Redesigning a minibinder for an Asp23/Gls24 family protein

The target was an Asp23/Gls24 family envelope stress response protein from the Terrabacteria group.

Target sequence: MSETDQTAERDQTGEPTEPAPQTNESWSPDAVDAVESAVLGVPGVAELYRAKPTLQSAVAAVQRISARGEPPRVVVDGDVLRVVIATDGFAPAPQVARAVHDAALAAAEAAGHALSRVDVRVARVG

Starting binder sequence: NEIYLNKNPNYIIILKTKKGKKLIIAIQIKDKEFEAILLDEDMNTLEYHLSRNIPDEELLKEAKAFVEEEKEEYDVEEVYIFKIER

Modelled complex:
Amino acid sequence: MSETDQTAERDQTGEPTEPAPQTNESWSPDAVDAVESAVLGVPGVAELYRAKPTLQSAVAAVQRISARGEPPRVVVDGDVLRVVIATDGFAPAPQVARAVHDAALAAAEAAGHALSRVDVRVARVG
Amino acid sequence: NEIYLNKNPNYIIILKTKKGKKLIIAIQIKDKEFEAILLDEDMNTLEYHLSRNIPDEELLKEAKAFVEEEKEEYDVEEVYIFKIER
Repeated sequence: MSETDQTAERDQTGEPTEPAPQTNESWSPDAVDAVESAVLGVPGVAELYRAKPTLQSAVAAVQRISARGEPPRVVVDGDVLRVVIATDGFAPAPQVARAVHDAALAAAEAAGHALSRVDVRVARVG
Repeated sequence: NEIYLNKNPNYIIILKTKKGKKLIIAIQIKDKEFEAILLDEDMNTLEYHLSRNIPDEELLKEAKAFVEEEKEEYDVEEVYIFKIER
């Protein structure tokens, strides 16, 4: 809610130490591929669904359709990654979801994307 | 199917849809972690949700937001909330 301009008029003095606005940076198709491949590689994942899109994710979707012919299934909303899967019904859903969480976070970080959290939804079991 | 949150969940929420079906949500929040499981009347797991690295003071807000989302998804008419103490 805060306006950025008032009381802190000279916040930036020389070089940006951590630009808050990496907001115009879409994930590349390669980064999306890496994360989606990591999720699909987790034992017990039966399907990776397309998470609900956001305005930010629409830019990545255009780039991915241009480069790969299909939109991303994982969705980035700020620094939160949303992942929606089905499990095979044999591995416990909490176990699969935790492995997916860790795999997605690691793949995103390896691709150069810092996330504050990963939200994993198991929308179908078995 | 078993309830995967086999520890002590913080909340049990019963949802009654406009068509009379009942659904059960079990929620556990602690240690910067939100977990939720959605069950049908036969105790089959329909959904499981996991979010981590949420500040402890935001966990209840996350749980409330989740319940509101499920109310919309399942066209819920009535909500009954039971807080569980351990």

All structures and outcomes here were computed rather than measured, so every effect on binding is a prediction.

1. With Asn10Asp/Glu47Gly in the binder, the complex was predicted to form less readily, and the starting sequence remained the working design. Binder Glu47, in the fourth strand, had formed a salt bridge with target Arg121 and rested against Ala123, whereas glycine only grazed target Val122. Position 10 made no lasting contact in either form, so the missing glutamate side chain was the likelier cause.

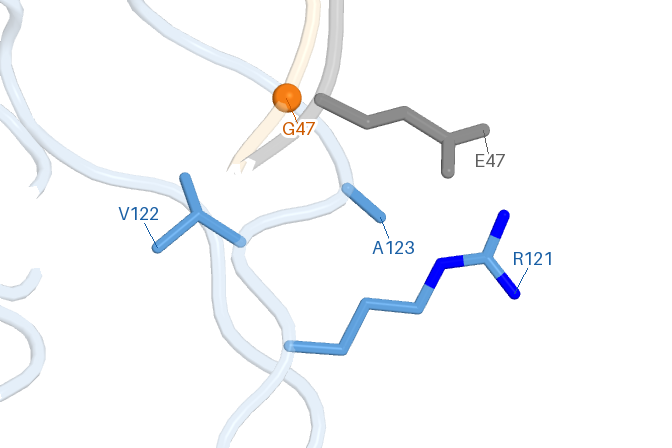
Glu47Gly near target Arg121, Val122 and Ala123, with the old side chain gray, the new residue orange and the target's residues blue. In every panel, a dashed line is a polar contact in that particular model; the text goes by what most predictions agree on, which may be fewer bonds.

2. The next mutant, Ile54Ala, was modelled as a looser binder than the working design and was dropped. This loop isoleucine had leaned on target Arg117, which alanine hardly reached. Binder Asn53 also lost its hydrogen bond to the backbone of target Ser116, and new polar contacts elsewhere apparently did not compensate.

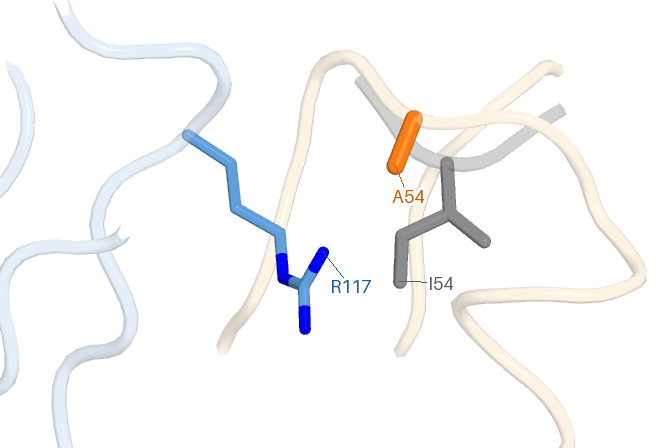
Ile54Ala beside target Arg117.

3. With Ile3Val, the binder was expected to bind about as tightly. Neither side chain at this loop position stayed in contact with the target, and the working design was unchanged.

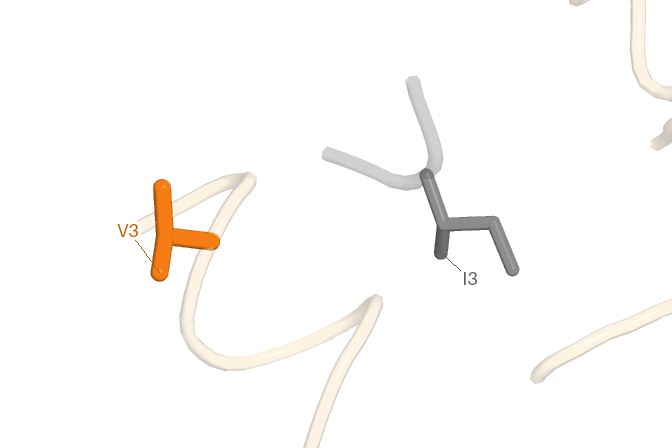
Ile3Val, with the old binder laid onto the new pose and no target residue close enough to draw.

4. For predicted binding, Arg52Glu was detrimental. In the binder's fourth strand, Arg52 had lain against target His101 and paired with Asp102, although it sat near the like charge of target Arg98. Glutamate turned that repulsion into a salt bridge but gave up His101 and Asp102, apparently a poor trade. It was not kept.

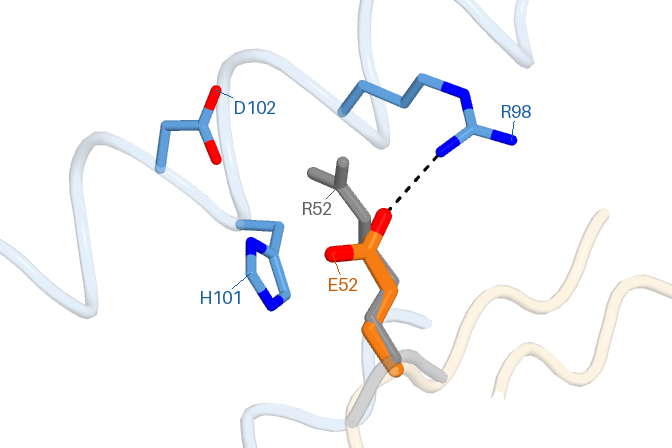
Arg52Glu among target Arg98, His101 and Asp102.

5. When the binder took Arg52Ile, the complex was predicted to form far more readily. Isoleucine gave up the salt bridge to target Asp102 but, unlike glutamate, stayed against His101. Keeping that packing without a positive charge beside target Arg98 probably explained the gain. Elsewhere, binder Ser51 gained a hydrogen bond to target Arg117, and binder Glu69 and Glu70 paired with target Arg121 as binder His49 eased away from it. This mutant became the working design.

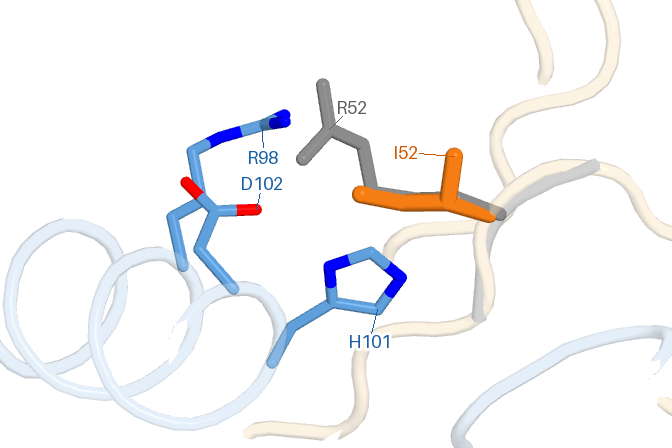
Arg52Ile among target Arg98, His101 and Asp102.

6. Glu35Gln/Asn53Leu gave a much looser predicted binder than the working design and was discarded. Glutamine in the third strand could not keep the salt bridge to target Arg98, and leucine in the loop lost the hydrogen bond to the backbone of target Ser116. Either loss, or both, could have been responsible.

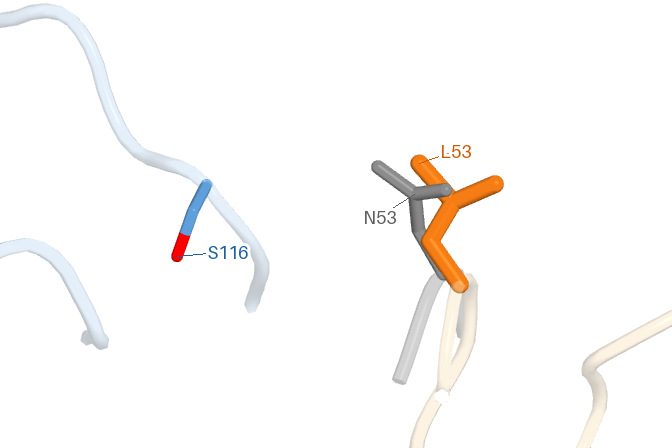
Asn53Leu beside target Ser116.

7. With Glu58Val/Glu62Arg, both in the first helix, the binder was expected to bind less tightly. Valine lost a light touch on target Arg117. Arginine replaced a repulsion from target Asp119 with a salt bridge, but brought its own charge near Arg117. The polar links from binder Ser51 to target Arg117, and from binder Glu69 and Glu70 to target Arg121, also disappeared. Neither substitution was kept.

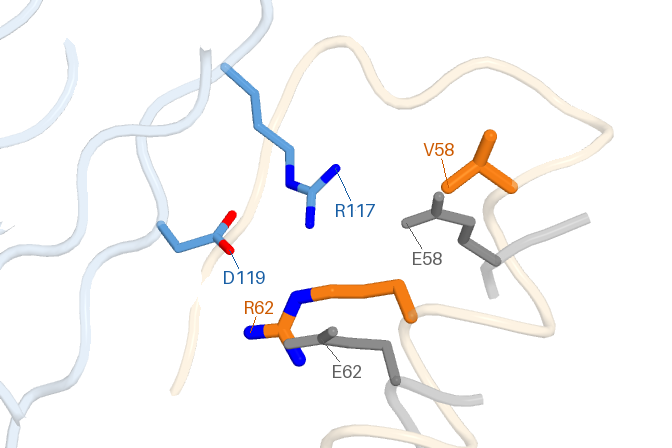
Glu58Val/Glu62Arg near target Arg117 and Asp119.

8. Leu46Phe was strongly detrimental to computed binding and was rejected. Both side chains, in the fourth strand, only brushed the target around Val122 and Ala123, so direct contacts explained little. The binder's N-terminal residues gained contacts while its Glu35 lost target Arg98 and its Ser51 lost target Arg117, suggesting that the bulkier ring shifted how the binder sat.

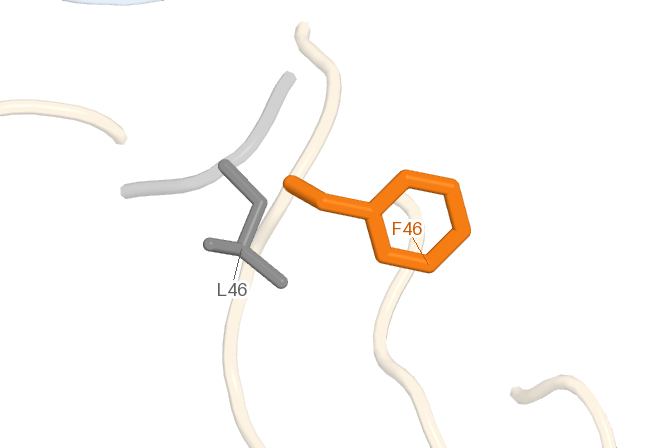
Leu46Phe, with no target residue close enough to draw.

9. With His49Phe/Glu69Asp, the complex was predicted to form more readily. In the fourth strand, histidine had only skimmed target Asp119, Val120 and Arg121, whereas phenylalanine settled against them. In the helix, the shorter aspartate preserved the salt bridge to target Arg121. Closer packing plausibly outweighed the loss of binder Asn53's hydrogen bond to target Ser116, though neither substitution was tested alone. Both joined Arg52Ile in the working design.

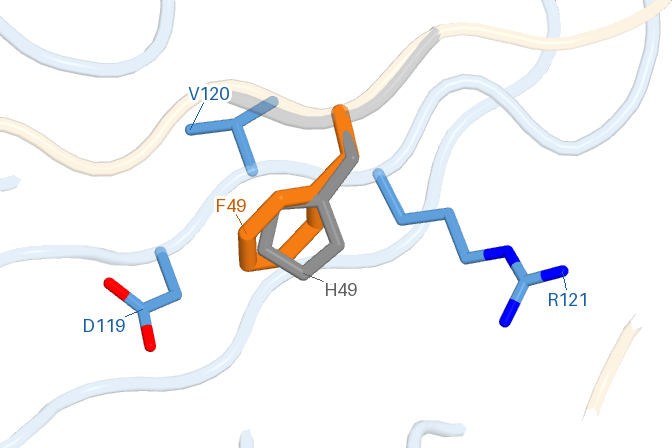
His49Phe beside target Asp119, Val120 and Arg121.

10. The Glu47Gln mutant was modelled as about as tight a binder as the working design, which kept its glutamate. Glutamine exchanged the salt bridge to target Arg121 for a hydrogen bond and still rested on Ala123. Alongside the earlier glycine result, this suggested that reach and polar contact mattered more here than charge.

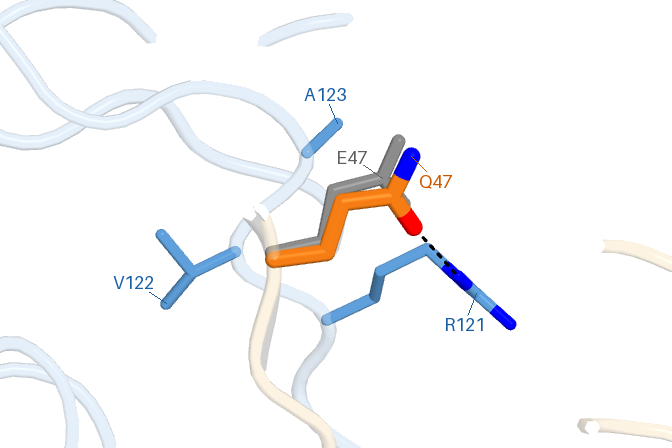
Glu47Gln near target Arg121, Val122 and Ala123.

11. With Ile3Val/Asn6Asp, the binder was expected to hold on about as tightly, and neither loop substitution was adopted. Valine lay against target Pro92 and Pro94 in this model, with no evident benefit, while position 6 had no stable partner before or after.

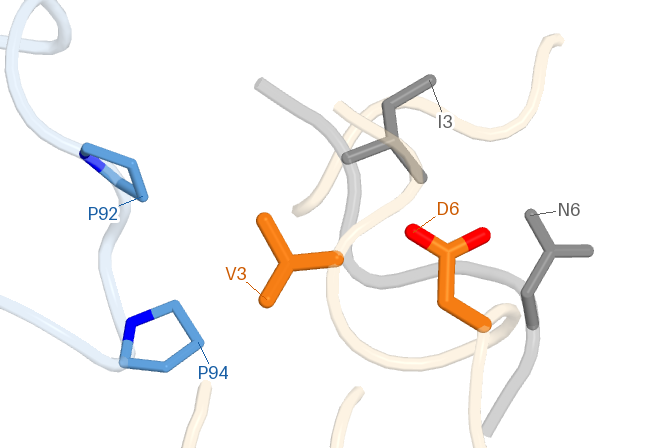
Ile3Val/Asn6Asp with target Pro92 and Pro94, the old binder laid onto the new pose.

12. For predicted binding, Leu46Tyr/Leu50Ile was highly detrimental and was set aside. Binder Leu50 had reached from the fourth strand to Ala97 and Arg98 on the target's helix. Isoleucine kept Arg98 and the backbone hydrogen bond with target Val120, but packed against Val120 instead of Ala97. Binder Tyr48 and Phe49 also lost some packing. Tyr46 hardly met the target, yet a ring there had already fared badly alone, so the blame could not be assigned to isoleucine.

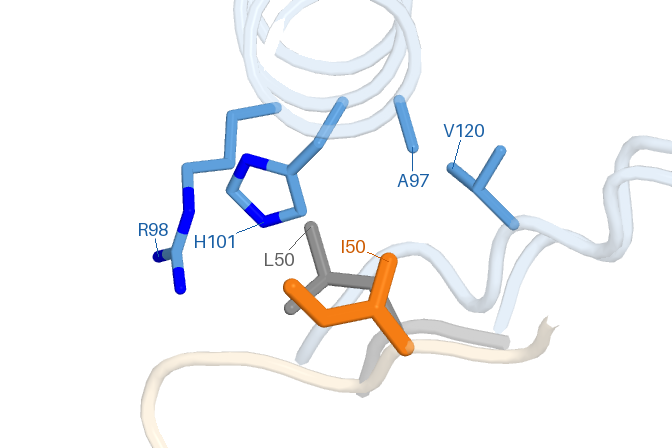
Leu50Ile among target Ala97, Arg98, His101 and Val120.

13. When Ile3Val was tried alone on the updated working design, the complex was predicted to form about as readily. Neither residue held a contact with the target, so the proline packing seen in mutant 11 seemed incidental. Isoleucine stayed.

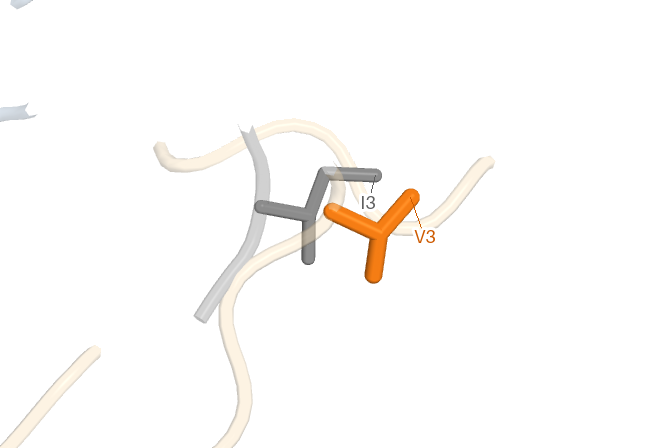
Ile3Val, with no target residue near enough to show.

14. Leu50Thr/Pro55Ala produced a far looser binder in the predictions and was not carried forward. Threonine retained the backbone hydrogen bond with target Val120 but lost leucine's packing against Ala97 and Arg98, and binder Glu35 lost its salt bridge to Arg98. In the loop, alanine gave up only a faint contact with target Arg117. The smaller, more polar residue at 50 was the likelier cause, although removing proline may also have loosened the loop.

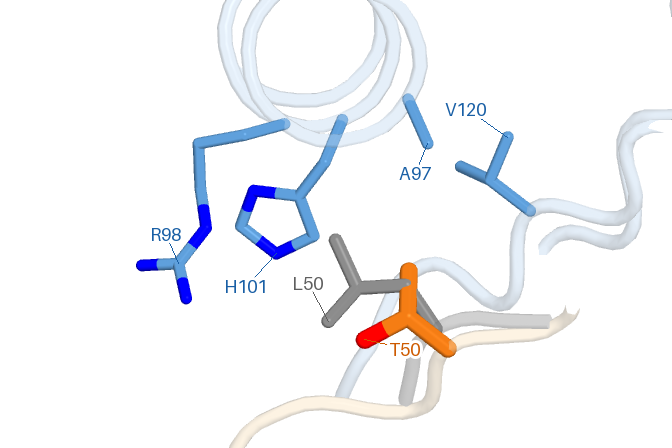
Leu50Thr among target Ala97, Arg98, His101 and Val120.

15. With Ile54Ala, the binder was this time expected to bind about as tightly, and the working design stood. Unlike in mutant 2, alanine still sat against target Arg117, and binder Asn53 had no hydrogen bond left to lose. The cost of shortening this side chain seemed to depend on its surroundings.

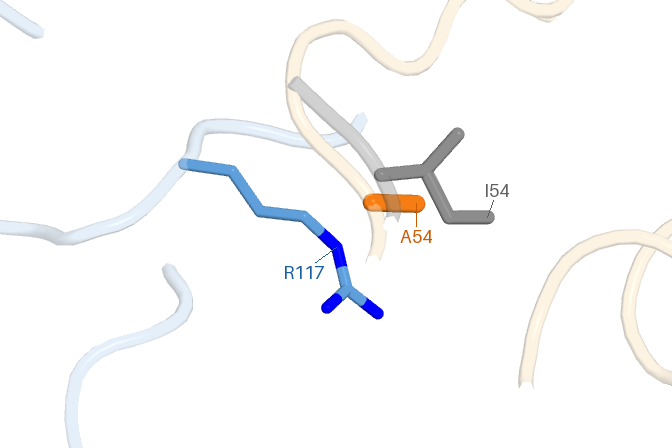
Ile54Ala next to target Arg117.

16. Ile81Val was essentially neutral for modelled binding and was not retained. This position in the binder's fifth strand made no persistent contact with the target, whichever side chain it carried.

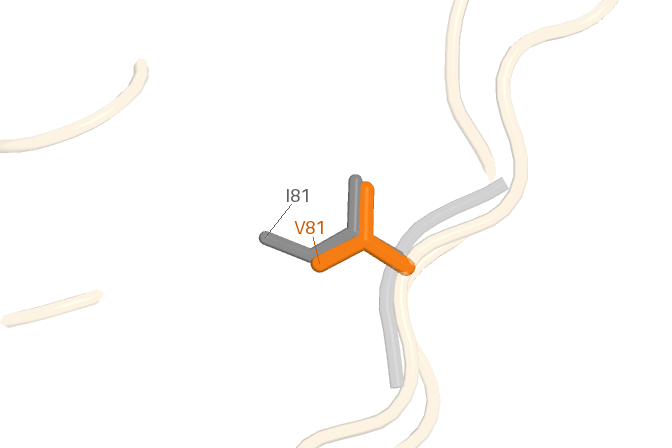
Ile81Val, with no target residue close enough to draw.

17. Once the binder carried Tyr48Ser/Glu73Trp, the complex was predicted to form much less readily. From the fourth strand, tyrosine had covered target Ala93, Pro94, Ala97 and Val122, whereas serine kept only the backbone hydrogen bond with Val122. Tryptophan in the helix lost just a marginal contact with target Arg121. Uncovering the nonpolar patch probably did most of the harm, though the pair was not separated. Both were dropped.

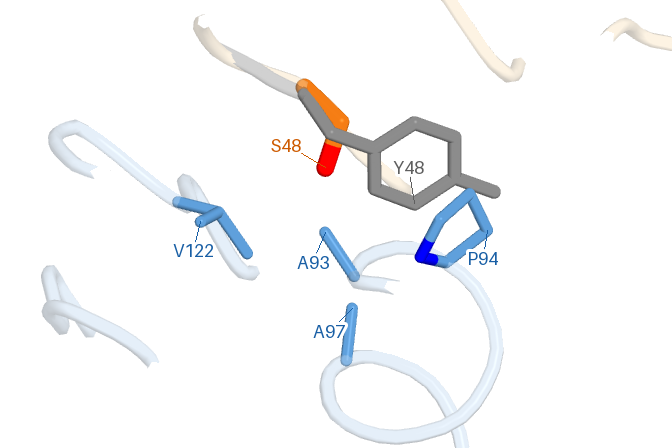
Tyr48Ser among target Ala93, Pro94, Ala97 and Val122.

18. The Asn6Asp/Lys19Ser mutant was computed to be roughly as tight a binder as the working design, which stayed as it was. Both positions lay in loops, and neither engaged the target consistently before or after.

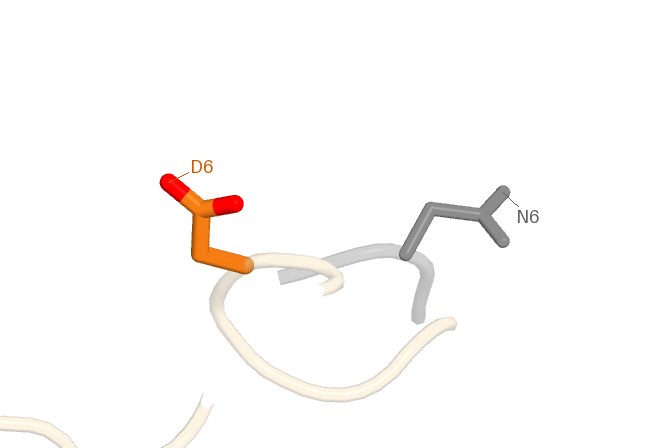
Asn6Asp, with the old binder laid onto the new pose and no target residue near enough to show.

19. With Ser51Asp, the binder was expected to bind far less tightly. Serine, in the fourth strand, had hydrogen-bonded to target Arg117 and Asp119. Aspartate formed a salt bridge with Arg117 but put a negative charge beside Asp119, and binder Glu58 lost its own pairing with Arg117. A hydroxyl, able to donate and accept hydrogen bonds, probably suited these oppositely charged neighbors better. Serine was kept.

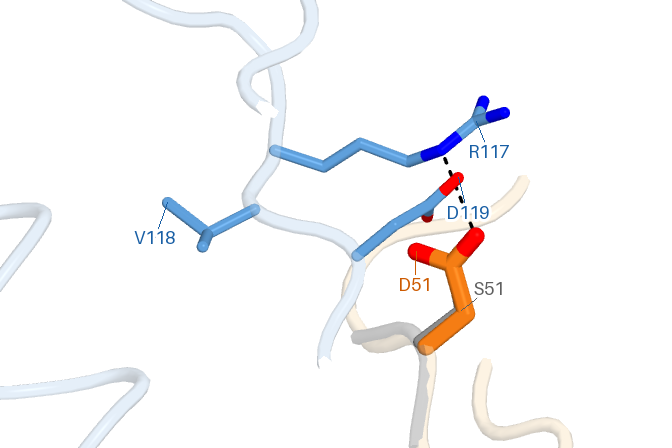
Ser51Asp beside target Arg117, Val118 and Asp119.

The best design overall was mutant 9, which carried His49Phe/Arg52Ile/Glu69Asp. It was predicted to bind far better than the starting design, and its interface was modelled with confidence.

Final binder sequence: NEIYLNKNPNYIIILKTKKGKKLIIAIQIKDKEFEAILLDEDMNTLEYFLSINIPDEELLKEAKAFVEDEKEEYDVEEVYIFKIER

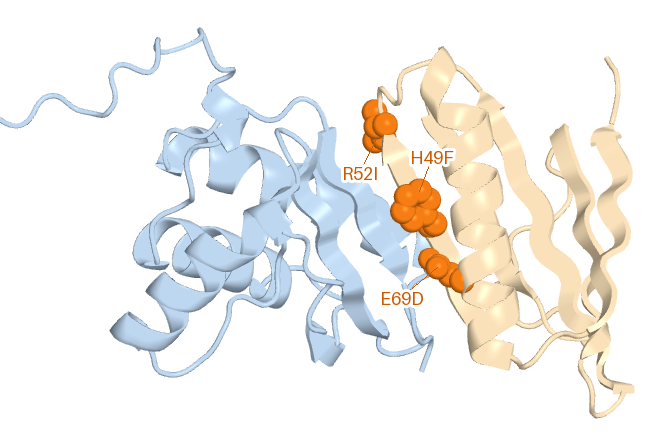
The final complex, with the target pale blue, the binder pale orange and the side chains that differ from the start as orange spheres.

The predictions favored a binder whose fourth strand paired with a strand of the target, through backbone hydrogen bonds from binder Tyr48 to target Val122 and from binder Leu50 to target Val120. Those bonds survived in mutants that fared badly, so the side chains appeared to matter too: a large aromatic at 48 for the nonpolar patch around target Pro94, and leucine at 50 for target Ala97 and Arg98. Both inferences came from paired substitutions, as did the preference for phenylalanine at 49. Single substitutions supported a small neutral hydroxyl at 51 and an uncharged, hydrophobic residue at 52 against target His101.

Around that strand, the favored design met the target's arginines with acidic side chains. Binder Glu33 and Glu35 paired with target Arg98, binder Glu58 with target Arg117, and binder Glu47, Asp69 and Glu70 with target Arg121, although glutamine served about as well at 47.

The predictions argued against an aromatic ring at binder position 46, a negative charge at 51 or 52 and, less directly, shrinking 47, 48 or 50 or neutralizing 35. A new salt bridge was no guarantee of improvement where the target's positive and negative charges sat side by side. The substitutions tried at binder positions 3, 6, 19 and 81 made little predicted difference.